# Substitutions in a minibinder against a Bacillaceae group-specific protein

The target is a group-specific protein from Bacillaceae.

Target sequence: MNFYIASGLDNKEIVRRVRDRLIAAGHVHTYDWTKNSRAMAVADLRAIGITERDAVKASDVILVLLPGGKGTHIELGIGIGLEKKIHLYSDKEIAVNTATTFYYLDQIDYYYGELESFITYIIDLYA

Starting binder sequence: QVEALARAAEEVGMTREMRRLLRAIRRRLAKGSSPEGEEVLRALYRRLRRLIRQAQRRQRQQQ

A model of the two together, with the target as the first chain:
Amino acid sequence: MNFYIASGLDNKEIVRRVRDRLIAAGHVHTYDWTKNSRAMAVADLRAIGITERDAVKASDVILVLLPGGKGTHIELGIGIGLEKKIHLYSDKEIAVNTATTFYYLDQIDYYYGELESFITYIIDLYA
Amino acid sequence: QVEALARAAEEVGMTREMRRLLRAIRRRLAKGSSPEGEEVLRALYRRLRRLIRQAQRRQRQQQ
């Protein structure tokens, strides 16, 4: 399956771990934003935005690894609107007063716990 | 346990996602027990039960 990983910029290490495990399992990473250079020009930002939007559209599955920023949640919204398969991950259960209502849609498969267990769960689910 | 959920899934209309979950549960059960495997297995069961409940709600609303 084709997958996209949405997460915060401070989460590059866990994004790369999930990326590597899913590629090793035979899945296709649609775009690896963790390899992006820091963009300073508007034209560069536009090009990245187009690439990320198109990668989300091309994916079968979107993995949202919390915590995430503005871009992460925009990508979640694109995936919701396109009716993608969405797995939301956090290391601990999300406190209701910090959550968005969109986390609780039937479309969202929410998992909390150990990252390695989440990766194994995804591999088992899409094997 | 898994056979009861499989019957419930058939009753509400087996979806592709429900079949994926049943296959994953059966494969995990065949591997034996470990702490990580039990956590994953609980997550697979939880997801399958949720999908079945969603389908049951839709059927009741159509009556």

Every binding outcome here is computed from structures that are themselves predicted, and nothing is measured.

## Design 1: R28E and E39G

Together, R28E and E39G are predicted to be strongly unfavorable for binding relative to the starting sequence, our baseline. In the baseline, R28 on binder helix 2 forms a salt bridge with target D124, while E39 on helix 3 hydrogen-bonds to target Y111 and S117.

The variant has no reliable bound pose, so we reason from the old contacts. Glutamate would face D124 with a like charge, and glycine has no side chain for hydrogen bonding. Either could be responsible, and neither is kept.

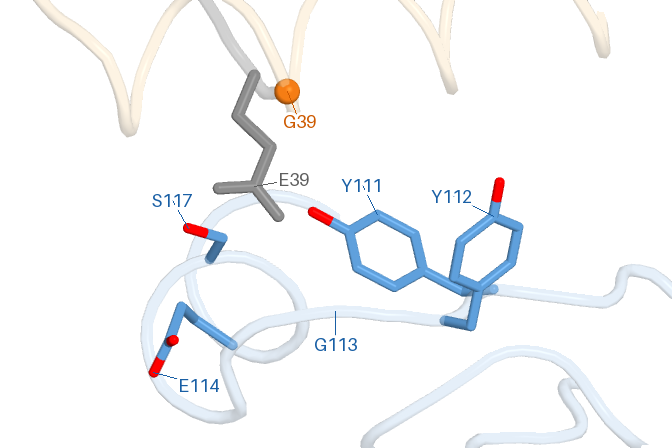
E39G near target Y111 and S117, with the old side chain in gray, the new residue in orange and target residues in blue. Throughout, dashed lines are the polar contacts of just the one model drawn; the text follows the consensus of the predictions, so the two can differ.

## Design 2: E36I

The modeled complex suggests that E36I greatly loosens binding versus the baseline. Binder E36, on helix 3, rests against target S117 and hydrogen-bonds to T120. With isoleucine, the binder's placement becomes uncertain. A hydrocarbon side chain cannot accept a hydrogen bond, which may make it a poor neighbor for these two hydroxyl-bearing residues.

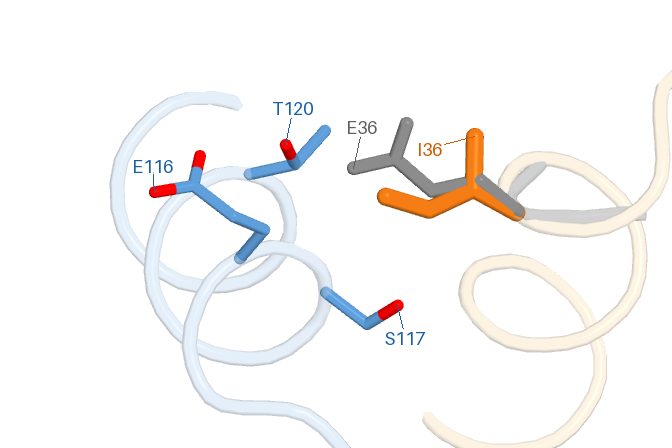
E36I overlaid on the baseline pose, beside target E116, S117 and T120.

## Design 3: L44Q

Against the target, the L44Q variant is predicted to perform far worse than the baseline. L44, on binder helix 3, lies against target Y121, and the glutamine variant yields no dependable complex. A likely reason is that a polar amide is costly to bury beside an aromatic ring, where leucine supplies a nonpolar surface.

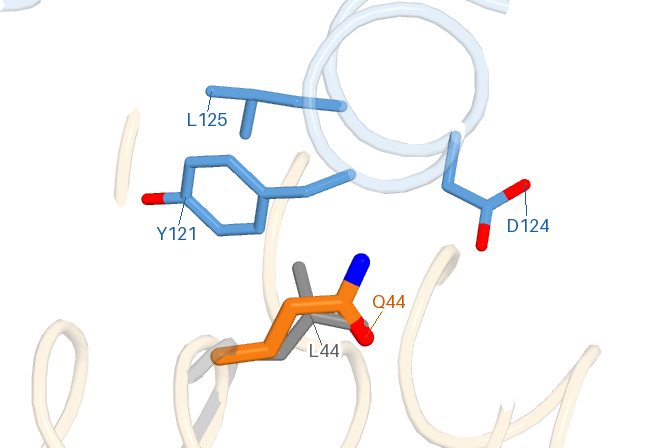
L44Q overlaid on the baseline pose, with target Y121, D124 and L125.

## Design 4: E36I, E39Q and V40I

The combination of E36I, E39Q and V40I is computed to be highly unfavorable for binding. These helix 3 positions share one patch: all three original residues touch target S117, and binder V40 also meets target T120 and Y121. The new contacts cannot be assigned with confidence. Since E36I is damaging alone, we learn little about its two companions.

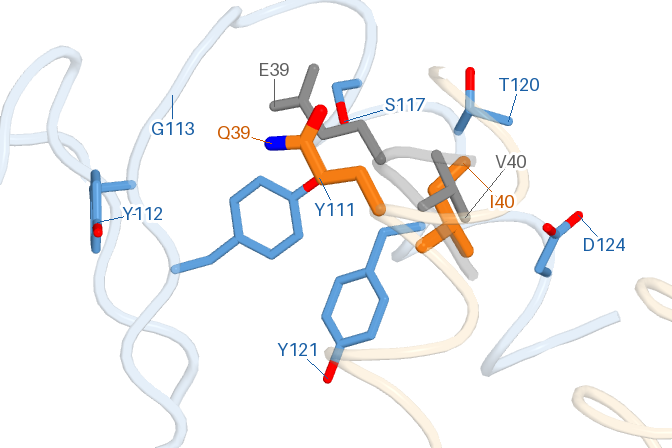
V40I and E39Q near target Y111, S117, T120 and Y121.

## Design 5: R27M and R28E

Modeling suggests that R27M with R28E sharply weakens binding versus the baseline. Both helix 2 arginines hold target D124, R27 through its backbone and R28 through its charged side chain. Neither replacement can reproduce those interactions, and no trustworthy pose emerges. The charge reversal, shared with design 1, is a plausible cause, though neither design isolates it.

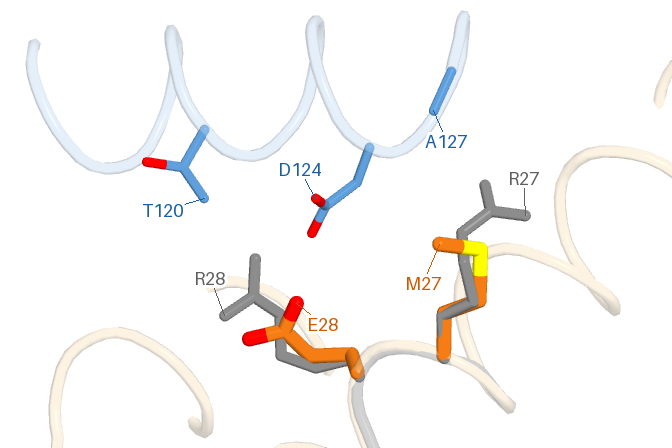
R28E and R27M superimposed on the baseline pose, with target T120, D124 and A127.

## Design 6: L21V, R47E and Q54R

The variant carrying L21V, R47E and Q54R is expected to perform far worse than the baseline. On binder helix 2, L21 touches target L125. On helix 3, R47 forms a salt bridge with target D109, and Q54 lies against target D106.

The variant cannot be placed reliably. Repulsion between binder E47 and target D109 is a reasonable suspect, although the shorter valine might also lose its contact.

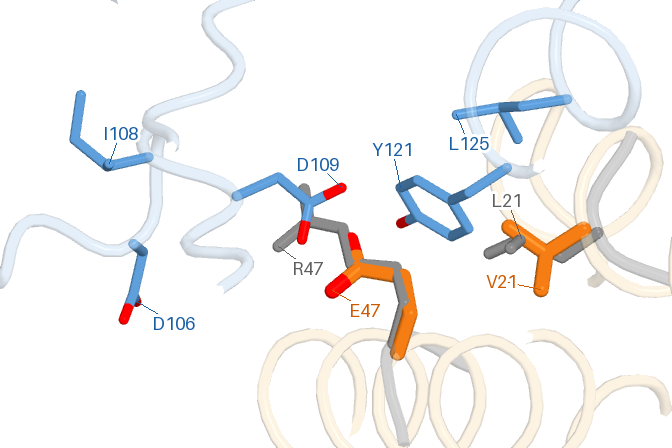
R47E and L21V overlaid on the baseline pose, with target D106, D109 and L125.

## Design 7: L21A, E36I and R47P

L21A, E36I and R47P are jointly predicted to be very unfavorable for binding. The bound arrangement is unresolved, and each substitution offers an explanation. Alanine shortens the reach toward target L125, E36I repeats a harmful change, and proline removes the charge that pairs with target D109 while probably distorting helix 3.

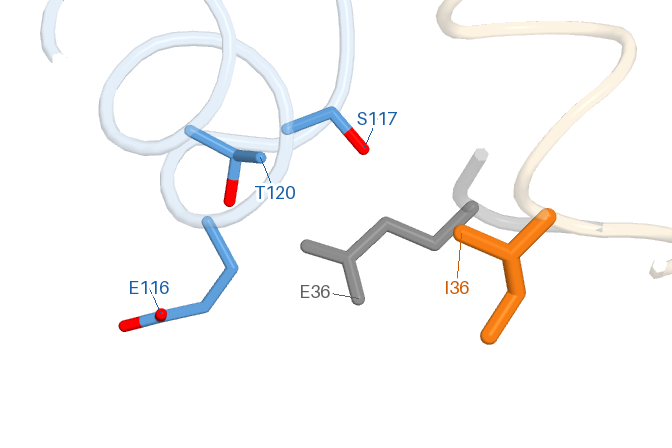
E36I superimposed on the baseline pose, near target E116, S117 and T120.

## Design 8: A24L and R50A

The modeled complex suggests that A24L with R50A leaves binding about the same as the baseline. On helix 2, L24 touches target D124 as alanine does. On helix 3, A50 gives up arginine's hydrogen bonds to the backbone of target L105 and I108 and sits against D106.

Other contacts shift too: binder R20 replaces R27 in bonding to the target D124 backbone, and binder L21 leaves target L125. Gains and losses may cancel, so we cannot call either substitution neutral alone. The baseline stays.

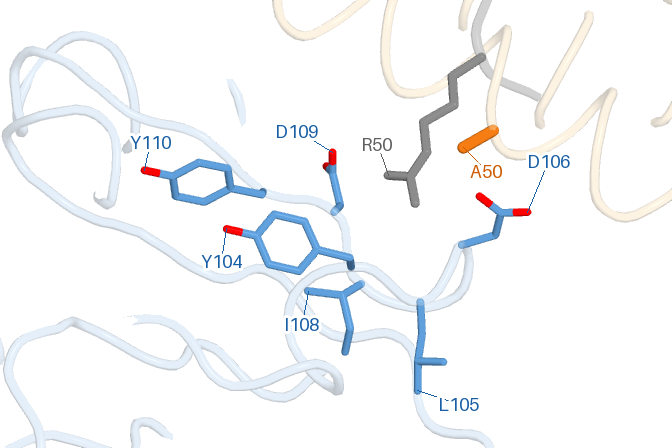
R50A with target L105, D106 and I108.

## Design 9: R28S and A43V

Against the target, the variant with R28S and A43V is predicted to fare much worse than the baseline. It has no convincing docked arrangement. Serine cannot maintain the salt bridge to target D124, and branched valine may fit poorly where A43, on binder helix 3, meets target Y111 and Y121. The two effects cannot be separated.

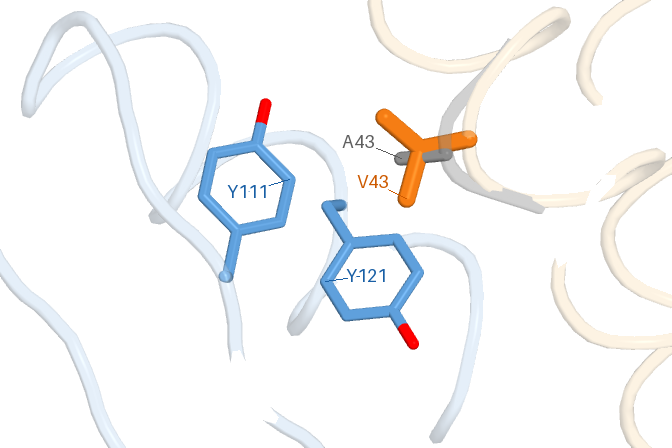
A43V beside target Y111 and Y121.

## Design 10: E39N

E39N is predicted to be unfavorable for binding relative to the baseline. Glutamate hydrogen-bonds to target Y111 and S117, whereas the shorter, uncharged asparagine only grazes Y111. Binder R20 gains a contact with target Y126, and binder R47 a hydrogen bond to the target D106 backbone, but these apparently do not make up the loss.

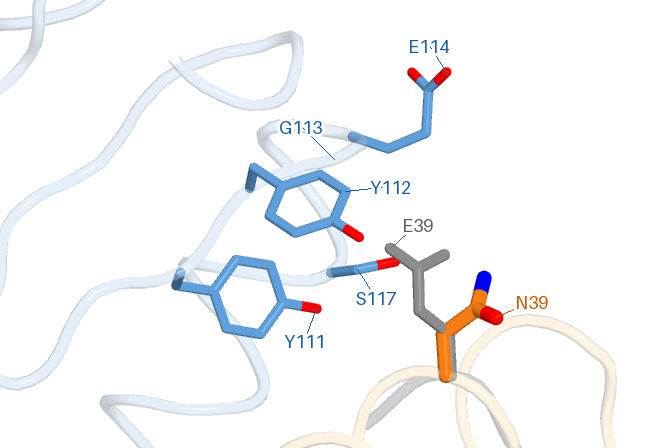
E39N near target Y111, G113 and S117.

## Design 11: R47P, R50D and R57K

Modeling suggests that R47P, R50D and R57K together greatly loosen binding versus the baseline. These helix 3 arginines line an acidic stretch: R47 pairs with target D109, R57 pairs with target D106, and R50 bonds to the nearby target backbone. The variant's pose is uncertain. Lysine keeps its charge, but an added acid and a proline within the helix both seem poorly suited here.

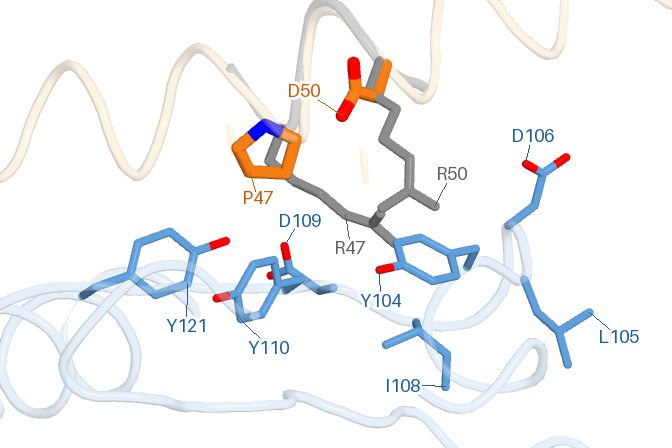
R50D and R47P overlaid on the baseline pose, with target L105, D106, I108 and D109.

## Design 12: L21I, A43L and R47G

The variant combining L21I, A43L and R47G is computed to perform far below the baseline. It gives no dependable pose to inspect. Glycine removes the salt bridge to target D109 and may destabilize helix 3, while the other substitutions reshape side chains facing target L125, Y111 and Y121. The starting sequence remains the baseline.

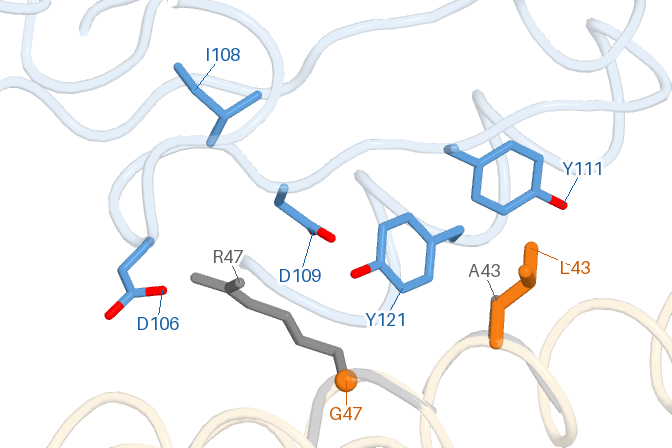
A43L and R47G superimposed on the baseline pose, with target D109, Y111 and Y121.

## Design 13: L44M

L44M is predicted to be favorable for binding. Methionine keeps leucine's contact with target Y121 and also reaches D124. Elsewhere, binder K31 gains a salt bridge to target D124 and binder R20 meets target Y126. Binder A24 loses its contact with D124, and binder E17 comes near the like-charged target D109.

Compare this with L44Q. Glutamine and methionine are both flexible, so their opposite outcomes suggest that reach helps here when the side chain stays nonpolar. The L44M design becomes the baseline.

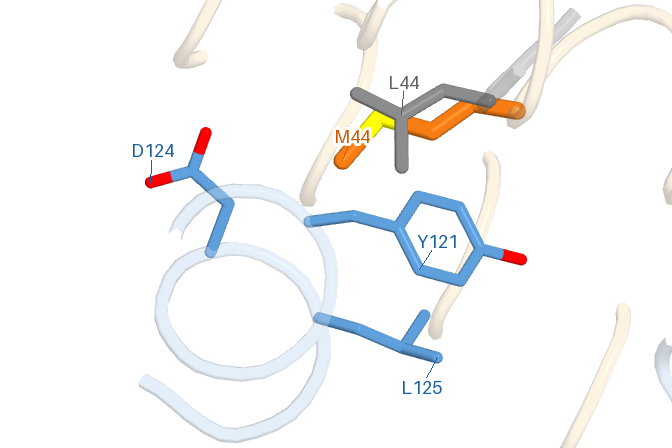
L44M with target Y121, D124 and L125.

## Design 14: E17W

The modeled complex suggests that E17W loosens binding versus the new baseline. On binder helix 2, tryptophan removes the negative charge near target D109 and lies against target K85, L125 and Y126.

However, binder R20 loses target Y126, and binder E39 and R47 lose their respective hydrogen bonds to target Y111 and the D106 backbone. The bulky ring may shift the binder enough to cost more than it gains locally. E17 stays.

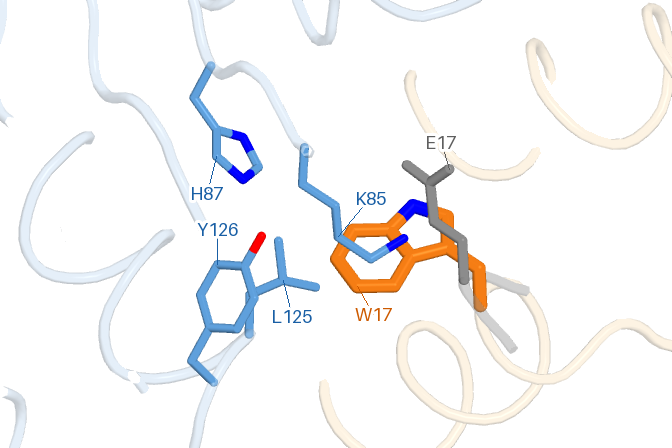
E17W among target K85, H87, L125 and Y126.

## Design 15: R47W

Against the target, the R47W variant is predicted to perform far worse than the baseline. In this baseline, binder R47 combines its salt bridge to target D109 with hydrogen bonds to the backbone of D106 and I108. Tryptophan touches I108 and D109 but makes none of those polar interactions, and binder E39 also loses its bond to target S117. Filling the space appears insufficient at this site.

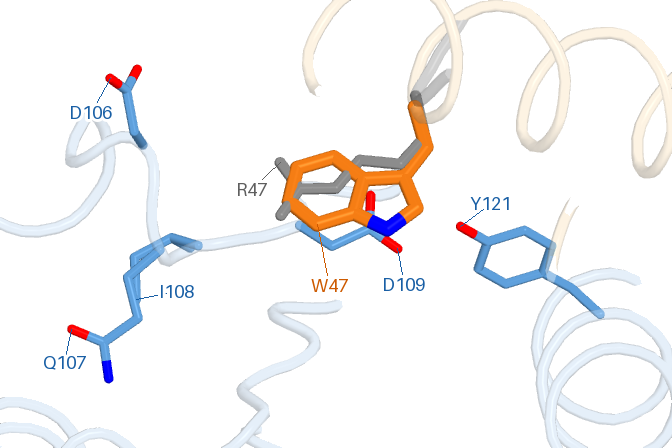
R47W beside target D106, I108 and D109.

## Design 16: R47E

R47E alone is computed to be strongly unfavorable for binding relative to the baseline. No reliable complex results. Glutamate would bring a negative charge to target D109 and cannot donate hydrogen bonds to backbone carbonyls. Together with R47W, this suggests that the site depends on arginine's positive charge and hydrogen-bond donors.

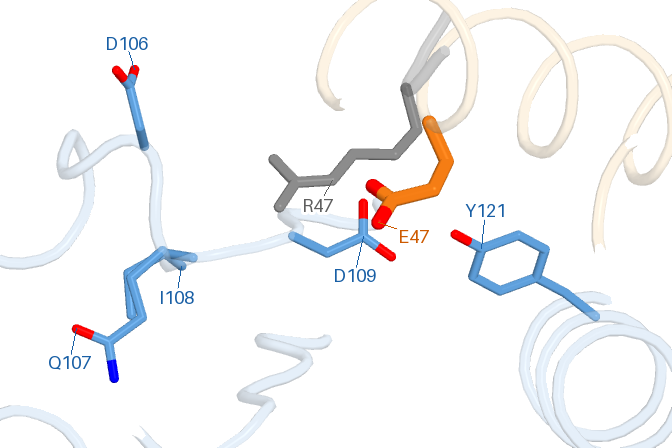
R47E beside target D106, I108 and D109.

## Design 17: E39D and A43Q

The modeled complex suggests that E39D with A43Q tightens binding versus the baseline. Binder D39 retains the hydrogen bond to target Y111 but lets go of S117. Binder Q43 stays against target Y111, loses alanine's contact with Y121 and adds a hydrogen bond to the Y112 backbone. Nearby, binder R46 bonds to the backbone of target Y110, while binder R27 and M44 lose their contacts with target D124.

Target Y110 through Y112 lie in a strand, so the gain may come from fastening helix 3 to its backbone. Neither substitution is tested alone, and both join L44M in the baseline.

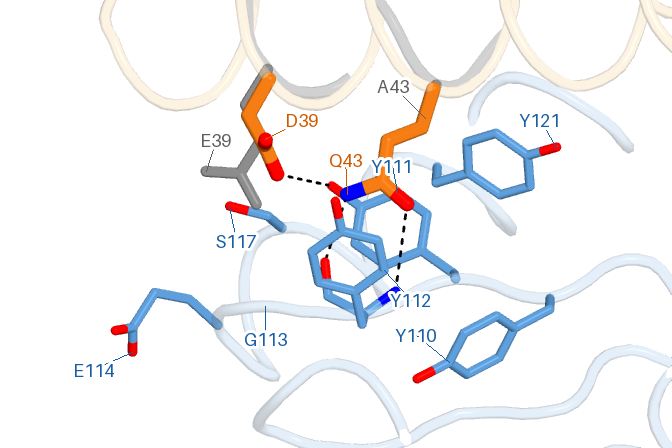
E39D and A43Q with target Y110, Y111, Y112, S117 and Y121.

## Design 18: T15S

The T15S variant is expected to perform on par with the baseline. Position 15 lies in a binder loop, where neither threonine nor serine makes lasting contact with the target. Binder R50 loses its hydrogen bond to the target L105 backbone at little apparent cost. T15S is not carried forward.

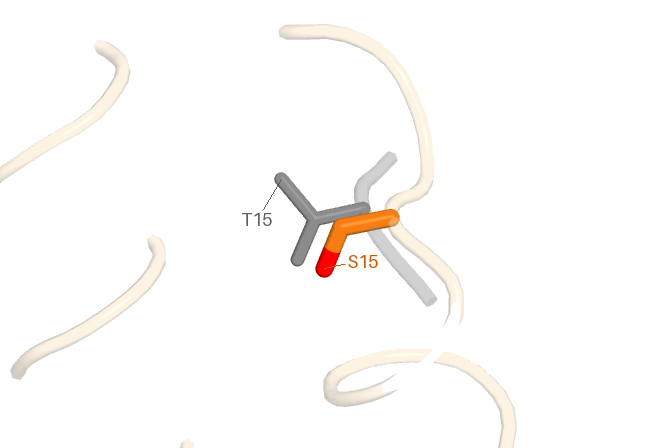
T15S, with no target residue close enough to be drawn.

## Design 19: K31L, V40A and Q54I

Together, K31L, V40A and Q54I are predicted to be favorable for binding relative to the baseline. In a binder loop, L31 gives up lysine's salt bridge to target D124 and finds no steady partner. Binder A40 leaves target S117, stays against T120 and Y121, and gains a backbone-mediated hydrogen bond with Y111. Binder I54 touches target D106 as glutamine does.

Binder D39, Q43 and M44 gain contacts with target S117, Y121 and D124, respectively, while binder R50 loses its bond to target L105. The smaller alanine may let helix 3 settle closer, but the credit belongs to the set, and all three are kept.

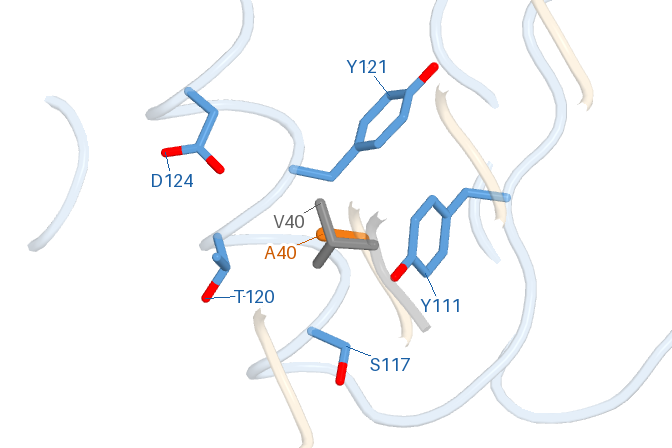
V40A with target Y111, S117, T120 and Y121.

## The final design

Design 19 is the best overall, with a confidently modeled interface and far better predicted binding than the start. It carries K31L, E39D, V40A, A43Q, L44M and Q54I.

Final binder sequence: QVEALARAAEEVGMTREMRRLLRAIRRRLALGSSPEGEDALRQMYRRLRRLIRIAQRRQRQQQ

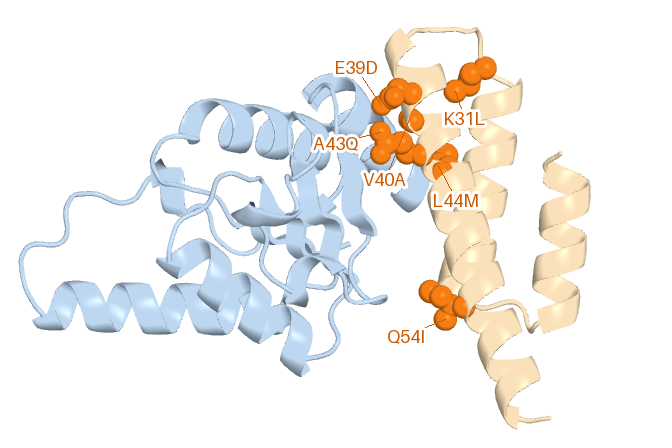
The whole final complex, with the target in pale blue, the binder in pale orange and side chains that differ from the start as orange spheres.

## What this target wants from a binder

The predictions favor an interface carried mainly by binder helix 3. At its center, position 44 prefers a nonpolar side chain against target Y121, with methionine ahead of leucine and glutamine far behind. Position 47 favors arginine, which pairs with target D109 and bonds to the neighboring backbone. Single substitutions support both preferences.

Toward the start of that helix, the predictions favor glutamate over isoleucine at 36, and an acidic residue at 39 that hydrogen-bonds to target Y111. A small residue at 40 and a glutamine at 43 that reaches the target Y112 backbone also appear suitable, though each arrives with other substitutions. Farther along, binder R46 bonds to the target Y110 backbone, while binder R50 and I54 meet target D106 through a salt bridge and packing, respectively.

Helix 2 adds support in the final model. Binder R20, L21 and A24 gather around target L125, binder E17 pairs with target K85, and binder R28 pairs with target D124. Every design that replaces R28 is predicted to bind much worse, although none changes it alone.

The predictions argue against acids facing target D109 and probably D124, against tryptophan at binder positions 17 and 47, and, less directly, against proline or glycine within helix 3. They favor added packing that leaves the polar contacts to target D109 and Y111 intact.